Nanobody variants against an archaeal polymerase beta nucleotidyltransferase domain-containing protein

The binder covered a surface of helices, loops and a short stretch of strand on the target, an archaeal polymerase beta nucleotidyltransferase domain-containing protein, where tryptophans lay among aliphatic and charged side chains. All structures and outcomes described here were predicted by computation, and none was measured.

Target sequence: MNDSNYLNEIKKDLKKLDEFWVVVYGSVLSNYYIPHKSDIDIAIITQKREKTSNILIWENTWGAFSESLDIKIFELLPLSIKIEVIGNYQVIFGNPLEISEYFYHYRAIWKDMVHRIESNRFKNIEEKITLLEQREK

Starting nanobody, numbered sequentially like the target rather than by an antibody scheme: QLQLVESGGGLVQPGGSLRLSCEASGFTFSLSYIGWYRQAPGKQRELVAFITTVGSPNYADSVKGRFTISRDNAKNTVYLQMNSLRPEDTAIYYCAAPVYRDYSQRKYWGKGTPVTVSS

This is the structural model for those sequences.
Amino acid sequence: MNDSNYLNEIKKDLKKLDEFWVVVYGSVLSNYYIPHKSDIDIAIITQKREKTSNILIWENTWGAFSESLDIKIFELLPLSIKIEVIGNYQVIFGNPLEISEYFYHYRAIWKDMVHRIESNRFKNIEEKITLLEQREK
Amino acid sequence: QLQLVESGGGLVQPGGSLRLSCEASGFTFSLSYIGWYRQAPGKQRELVAFITTVGSPNYADSVKGRFTISRDNAKNTVYLQMNSLRPEDTAIYYCAAPVYRDYSQRKYWGKGTPVTVSS
Repeated sequence: MNDSNYLNEIKKDLKKLDEFWVVVYGSVLSNYYIPHKSDIDIAIITQKREKTSNILIWENTWGAFSESLDIKIFELLPLSIKIEVIGNYQVIFGNPLEISEYFYHYRAIWKDMVHRIESNRFKNIEEKITLLEQREK
Repeated sequence: QLQLVESGGGLVQPGGSLRLSCEASGFTFSLSYIGWYRQAPGKQRELVAFITTVGSPNYADSVKGRFTISRDNAKNTVYLQMNSLRPEDTAIYYCAAPVYRDYSQRKYWGKGTPVTVSS
């Protein structure tokens, strides 16, 4: 990706969103991206918890941008996809440090979820062994 | 399960009129934006008109004053009244809706209805 030229084109295309935090993610940041042939994944970060407000913002992007721009609201994404965004993104609009701090919250949730999954896996094995060792099941 | 079914396309002379219909199912129609795109041969698909949940219409500049979008929530149907048709309006017209469902932010499309404006 040619960072300076391509980011400036993306900023021009997304100017209507410059009052939001906006990041690019996905294949556009990879060595395999083909400019002007691949879709560009865009996430708008609204910082709003209310689902209905976020859905309305998403609906209002409809028809405003090229079909090559795949625009999503970050707060409406499943956690697994949020983690993909957080793991590799570039800021288009917004303060990078503030965005990184906002994203830290979701990293903490994800770490806790992974820890619970690993705990449950071992706990289930231990429970199964205990049940097999009992005289009565 | 989610379906958008267009109808009303056909052949019409310049200056003529057509009314397109799109019947929706598999989602809460009254809570969604809905509208029309068109794609002419060799061109990119473009927005024609959409209508909000409260019935506010929006139009592309190329069709303002000639096309009217409306919705009937009781029939789960959106209409596009196309007047003063021009050869440039020749395209496949697609019904579309942005539907948020089960953490998915997706745009759903109908199969399209062809419109030809020709003498």

In the starting model, binder Tyr33, Tyr37, Phe50, Ala96, Pro98 and Lys107 gathered around target Trp62. The binder's CDR3 loop also reached target Trp58 and Leu76 through Tyr100 and Gln105. Each design introduced mutations into the best binder so far, the incumbent.

The design with Pro98→Trp + Tyr103→Met was predicted to underperform the incumbent by far. These CDR3 residues had rested against the target, the proline on Trp58 and Trp62 and the tyrosine on Pro78. No reliable pose emerged, possibly because another tryptophan could not fit beside the target's own.

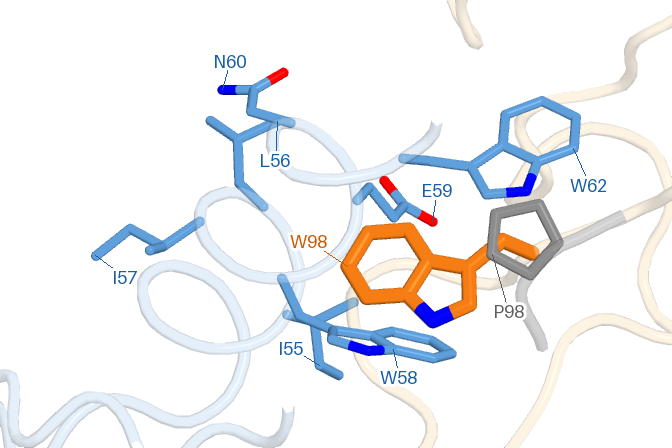
Pro98→Trp laid onto the earlier pose, with the old side chain gray, the new one orange and target residues, including Trp58 and Trp62, blue. Throughout, dashed lines are the polar contacts of just the one model drawn; the discussion ignores those that don't recur across predictions.

Carrying Tyr33→Thr + Ala96→Met, the binder formed a far weaker predicted interaction. Both original residues had touched target Trp62, and Tyr33, in CDR1, had also met target Glu59 and hydrogen-bonded to target Asn60. The variant could not be placed confidently, leaving each mutation's share unknown.

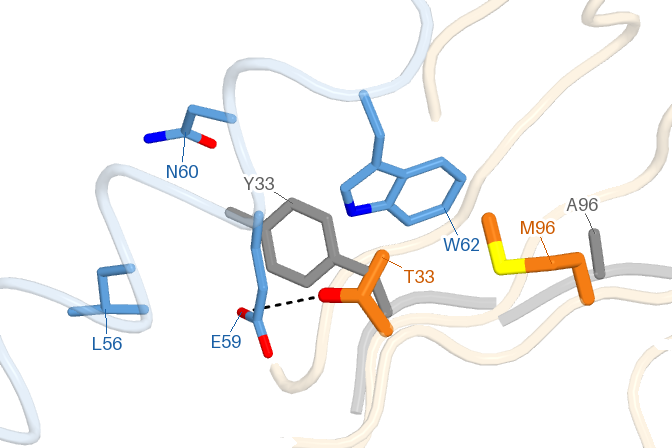
Tyr33→Thr + Ala96→Met near target Glu59, Asn60 and Trp62.

The modelled interaction benefited from Gln105→Met + Lys107→Asn, and this design became the incumbent. In a shifted pose, Met105 lay against target Trp58 and Trp62, giving up target Lys72, Ile73 and Leu76. Asn107 exchanged a salt bridge with target Glu67 for a hydrogen bond to target Trp62. New contacts, including a hydrogen bond from binder Ser104 to target Asp70, may have offset the losses.

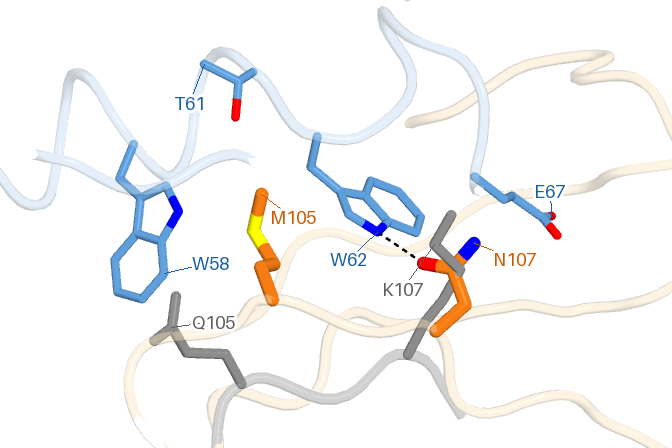
Gln105→Met + Lys107→Asn near target Trp58, Trp62 and Glu67, with the old binder laid onto the new pose.

Checked in silico, Ala96→Trp + Arg106→Asn looked like a large downgrade. Binder Arg106 had formed salt bridges with target Asp39 and Asp70, which a neutral amide cannot do, and tryptophan may have crowded target Trp62 where alanine had fitted. There was no dependable pose to test either explanation.

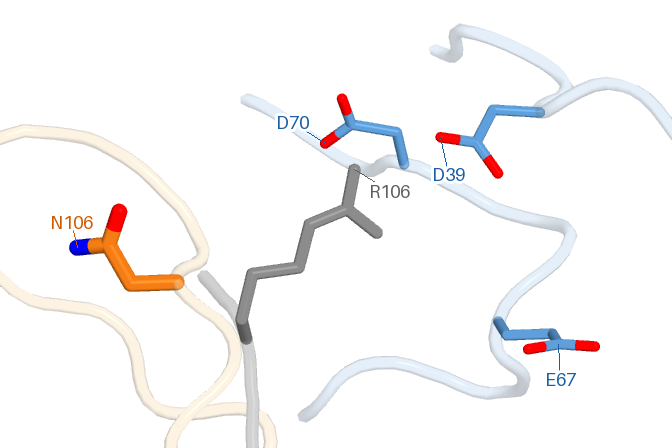
Arg106→Asn near target Asp39, Glu67 and Asp70.

Ile34→Met + Ser104→Asp seemed inconsequential for predicted binding, so the incumbent stayed. Either residue at CDR1 position 34 only grazed target Trp62, while Asp104 lost the serine's hydrogen bond to target Asp70. The pose moved, and gains such as binder Pro98 meeting target Trp58 perhaps balanced the losses.

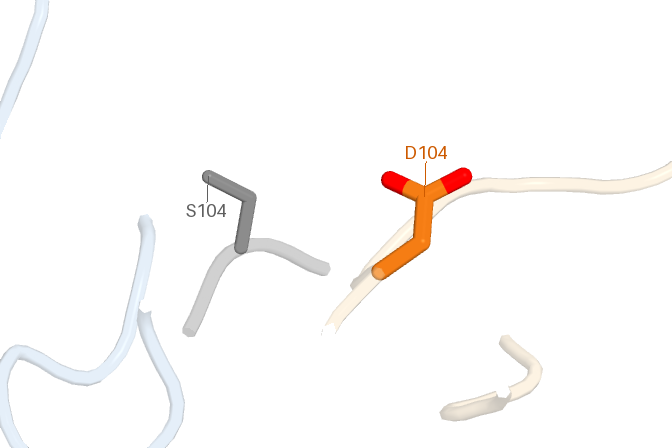
Ser104→Asp, with the old binder laid onto the new pose and no target residue close enough to draw.

Modelling suggested that, upon Tyr33→Ser + Gln105's replacement being changed again, Met105→Phe, the binder lost affinity. Ser33 kept target Glu59 but left Asn60 and Trp62, and Phe105 lay on target Trp58, Lys72 and Leu76, also leaving Trp62. The altered pose broke the salt bridges of binder Arg106, a plausible further cost.

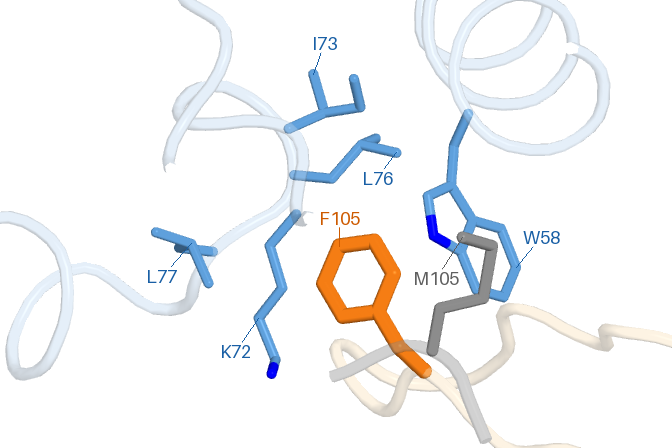
Met105→Phe near target Trp58, Lys72 and Leu76, with the old binder laid onto the new pose.

The pair Ile34→Asn + Arg106→Lys fell far below the incumbent in the predictions and gave no trustworthy pose. Lysine kept the charge but may not have reproduced arginine's bridges to target Asp39 and Asp70. Binder position 34 usually faces a nanobody's core, so a polar residue there could also have disturbed the fold.

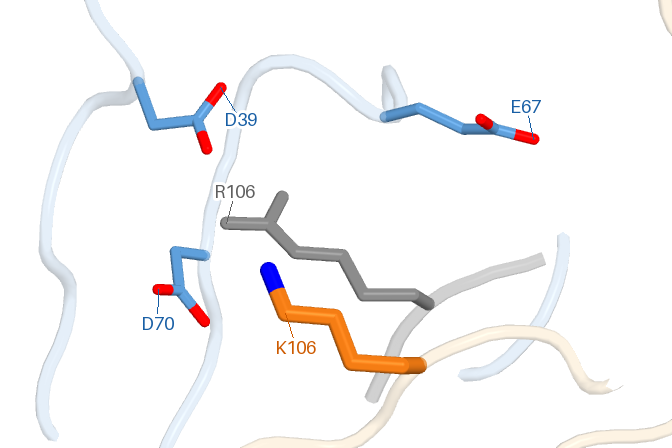
Arg106→Lys near target Asp39, Glu67 and Asp70.

With Thr53→Ser + Met105→Gln, the binder formed a stronger predicted interaction and became the incumbent. The restored glutamine hydrogen-bonded to the backbone of target Ile73, which methionine's side chain had not done, and lay along target Trp58, Lys72 and Leu76. The pose shifted, bringing binder Tyr100 onto target Ile55 and Leu76. CDR2 position 53 made no lasting contact before or after, so glutamine was the likelier contributor, though it was not isolated.

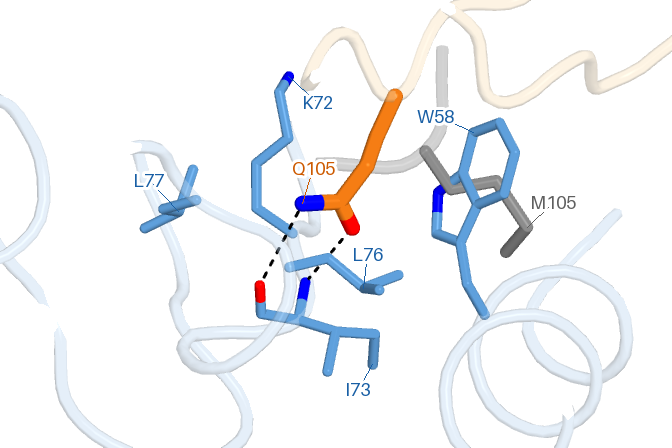
Met105→Gln near target Trp58, Lys72 and Ile73, with the old binder laid onto the new pose.

The computed interaction suffered greatly in the Tyr33→Ile + Ile34→Met variant. Ile33 still touched target Glu59 and Trp62 but lost the hydrogen bond to target Asn60, while Met34 remained peripheral. Since Met34 had appeared in a neutral pair, the branched isoleucine was the more suspect, although the contacts did not explain so large a drop.

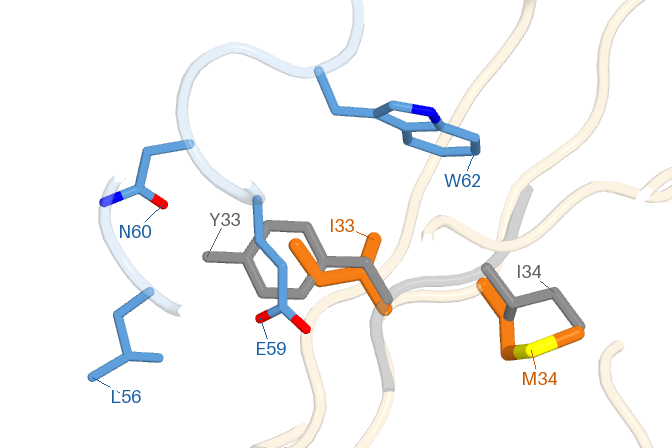
Tyr33→Ile + Ile34→Met near target Glu59, Asn60 and Trp62.

In silico, Tyr33→Ala + Pro98→Leu looked like an upgrade, and both mutations were carried forward. Ala33 kept target Glu59 and Trp62 without bonding to Asn60, so that bond appeared dispensable, and Leu98 took over proline's contacts with target Trp58 and Trp62. Binder Asn107 let go of target Trp62, but binder Thr52 reached target Leu56 and binder Ser53 hydrogen-bonded to target Glu59. The small alanine may have let CDR2 approach.

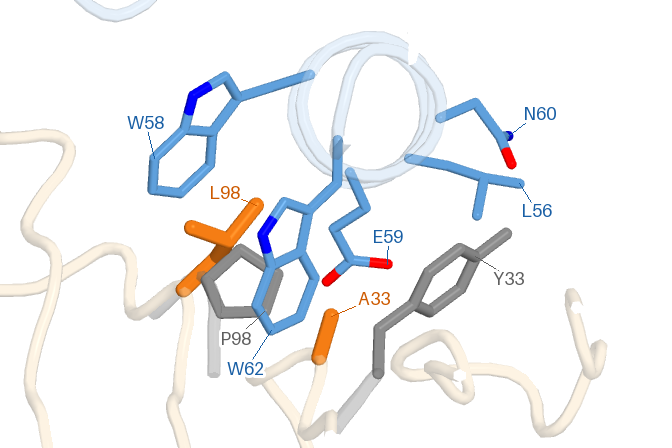
Tyr33→Ala + Pro98→Leu near target Trp58, Glu59 and Trp62.

Placed in the incumbent, Ile34→Leu + Leu98→Glu appeared unfavorable to predicted binding. The contacts were unchanged and offered no direct explanation. Holding a carboxylate against target Trp58 and Trp62 probably carried a desolvation cost that leucine avoided.

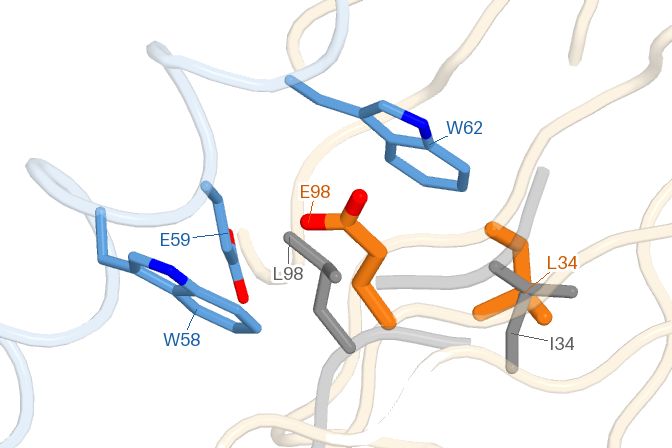
Ile34→Leu + Leu98→Glu near target Trp58, Glu59 and Trp62.

Upon Gly35→Lys + Tyr103→Trp, modelling indicated a large loss of affinity, with no settled pose. Binder Gly35 had only skimmed target Trp62, and there may have been no room for a long, charged side chain. The larger ring at position 103 could also have upset the contact with target Pro78.

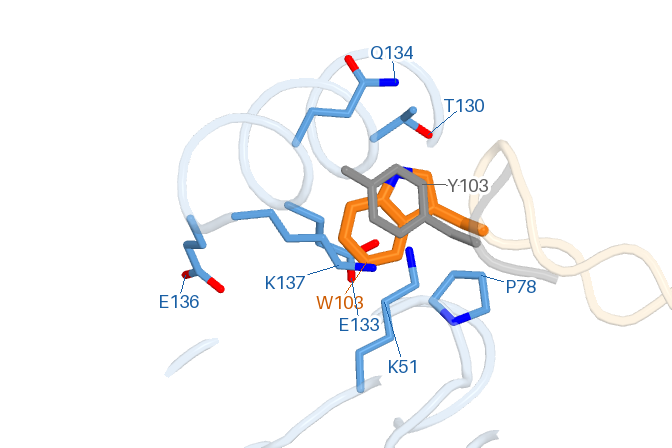
Tyr103→Trp near target Pro78, Thr130 and Glu133.

The combination Gly35→Pro + Tyr100→His was computed to underperform the incumbent severely and could not be positioned reliably. Binder Tyr100 had lain against target Lys51, Ile55 and Leu76 and hydrogen-bonded to the Leu76 backbone. Histidine may have been too short for this, and proline may have distorted the binder's backbone.

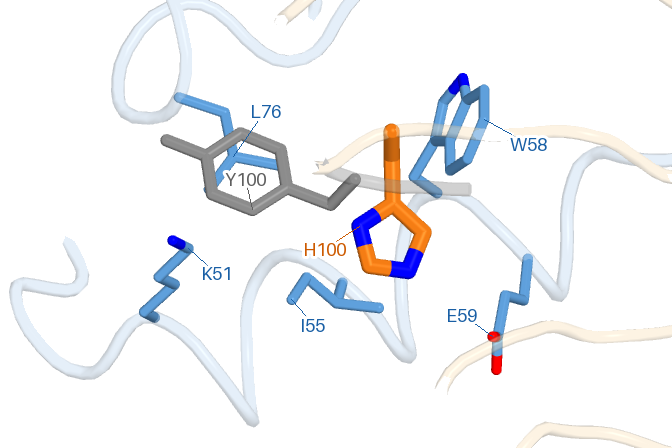
Tyr100→His near target Lys51, Ile55 and Leu76.

Bearing Asn58→Ser + Leu98→Phe, the binder had a much weaker predicted interaction and no credible pose. Binder Asn58, in CDR2, had scarcely reached target Asn60, whereas Leu98 had sat against target Trp58 and Trp62. Together with the earlier tryptophan variant, this suggested that aromatic rings were too bulky at position 98.

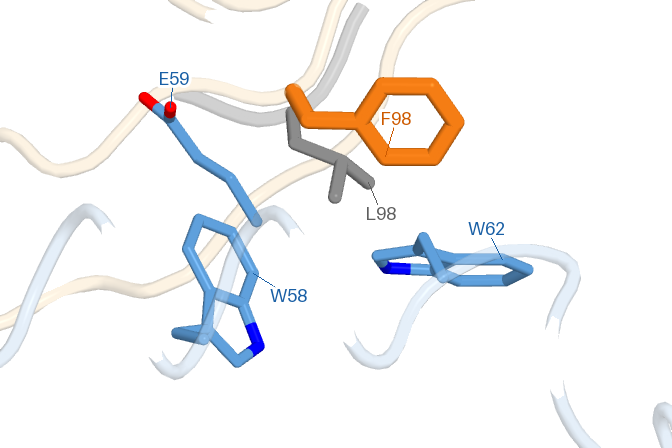
Leu98→Phe near target Trp58, Glu59 and Trp62.

The modelled interaction suffered with Ala96→Ser + Tyr100→Arg. Ser96 stayed on target Trp62, but Arg100 retained only target Ile55, and binder Gln105 lost its bond to the target Ile73 backbone. A flexible, charged chain seemed a poor substitute for tyrosine's ring and hydroxyl beside target Lys51 and Leu76.

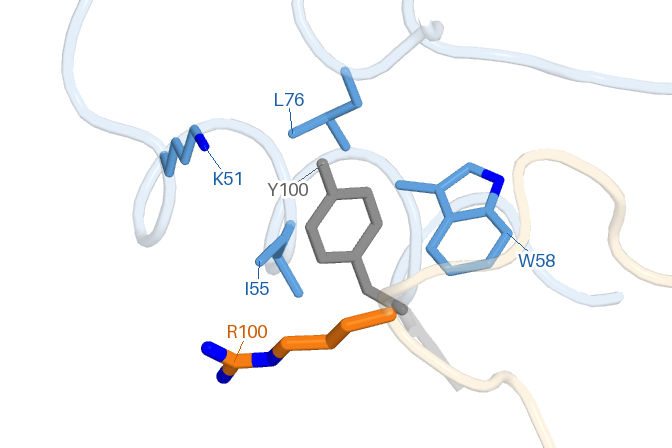
Tyr100→Arg near target Lys51, Ile55 and Leu76.

Evaluated computationally, Thr52→Ile + Gln105→Ala looked like a steep downgrade. Binder Ile52 kept target Glu59 but lost Leu56. Ala105 touched only target Trp58, lacking the length to reach target Lys72 and Leu76 and the amide to bond with target Ile73. Either loss could have mattered.

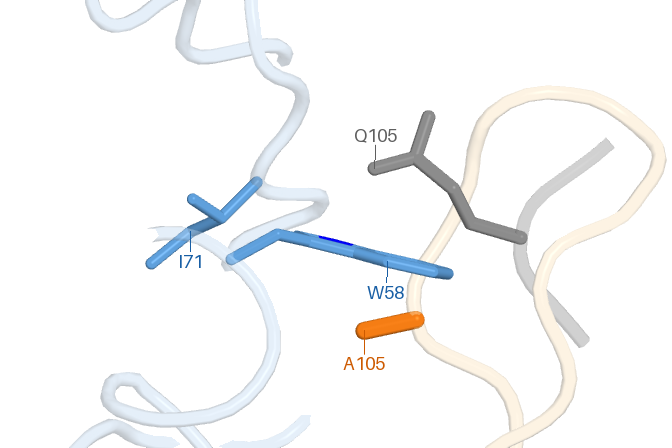
Gln105→Ala near target Trp58 and Ile71, with the old binder laid onto the new pose.

Ser53→His + Asn107→Lys seemed favorable to predicted binding, and this design became the incumbent. His53 preserved the hydrogen bonding to target Glu59 and added packing against target Ile55 and Leu56. Lys107 merely brushed target Trp62 and did not regain its original salt bridge, so the histidine ring was the more plausible, though unproven, source of the gain.

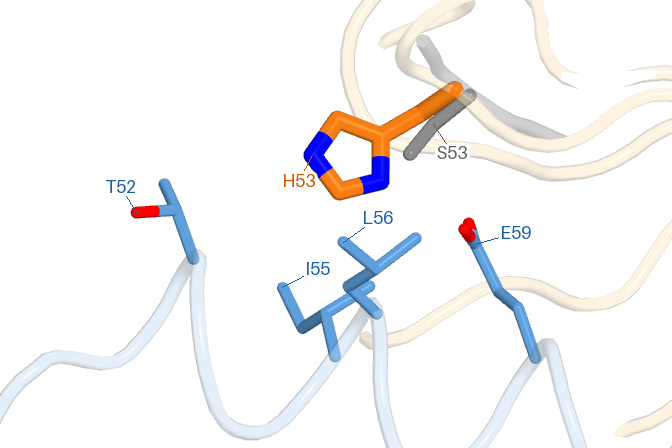
Ser53→His near target Ile55, Leu56 and Glu59.

This design was the best overall, with a confidently modelled interface and a predicted standing far above the start. Its net mutations were Tyr33→Ala + Thr53→His + Pro98→Leu.

Final sequence: QLQLVESGGGLVQPGGSLRLSCEASGFTFSLSAIGWYRQAPGKQRELVAFITHVGSPNYADSVKGRFTISRDNAKNTVYLQMNSLRPEDTAIYYCAALVYRDYSQRKYWGKGTPVTVSS

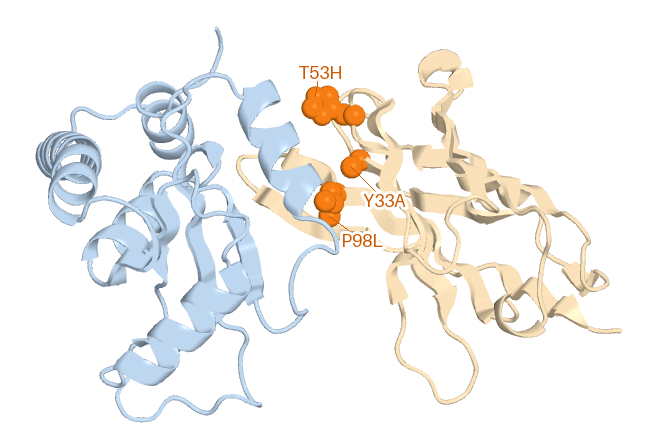
The final complex, with the target pale blue, the binder pale orange and side chains differing from the start as orange spheres.

Overall, the predictions favored a binder that enclosed target Trp62 with Tyr37, Leu47, Phe50 and small residues at 33 and 96, while an aliphatic Leu98 spanned target Trp58 and Trp62. They also favored side chains that both packed and hydrogen-bonded: His53 at target Ile55, Leu56 and Glu59, Tyr100 at target Leu76, and Gln105 at target Ile73. Binder Thr52 and Tyr103 extended the interface to target Leu56 and Pro78, respectively.

Because mutations came in pairs, the choices to avoid remained inferences. The predictions disfavored binders with aromatic or acidic residues at 98, bulk at 96, threonine, isoleucine or serine at 33, histidine or arginine at 100, alanine or phenylalanine at 105, or any tested replacement of Gly35, Tyr103 or Arg106.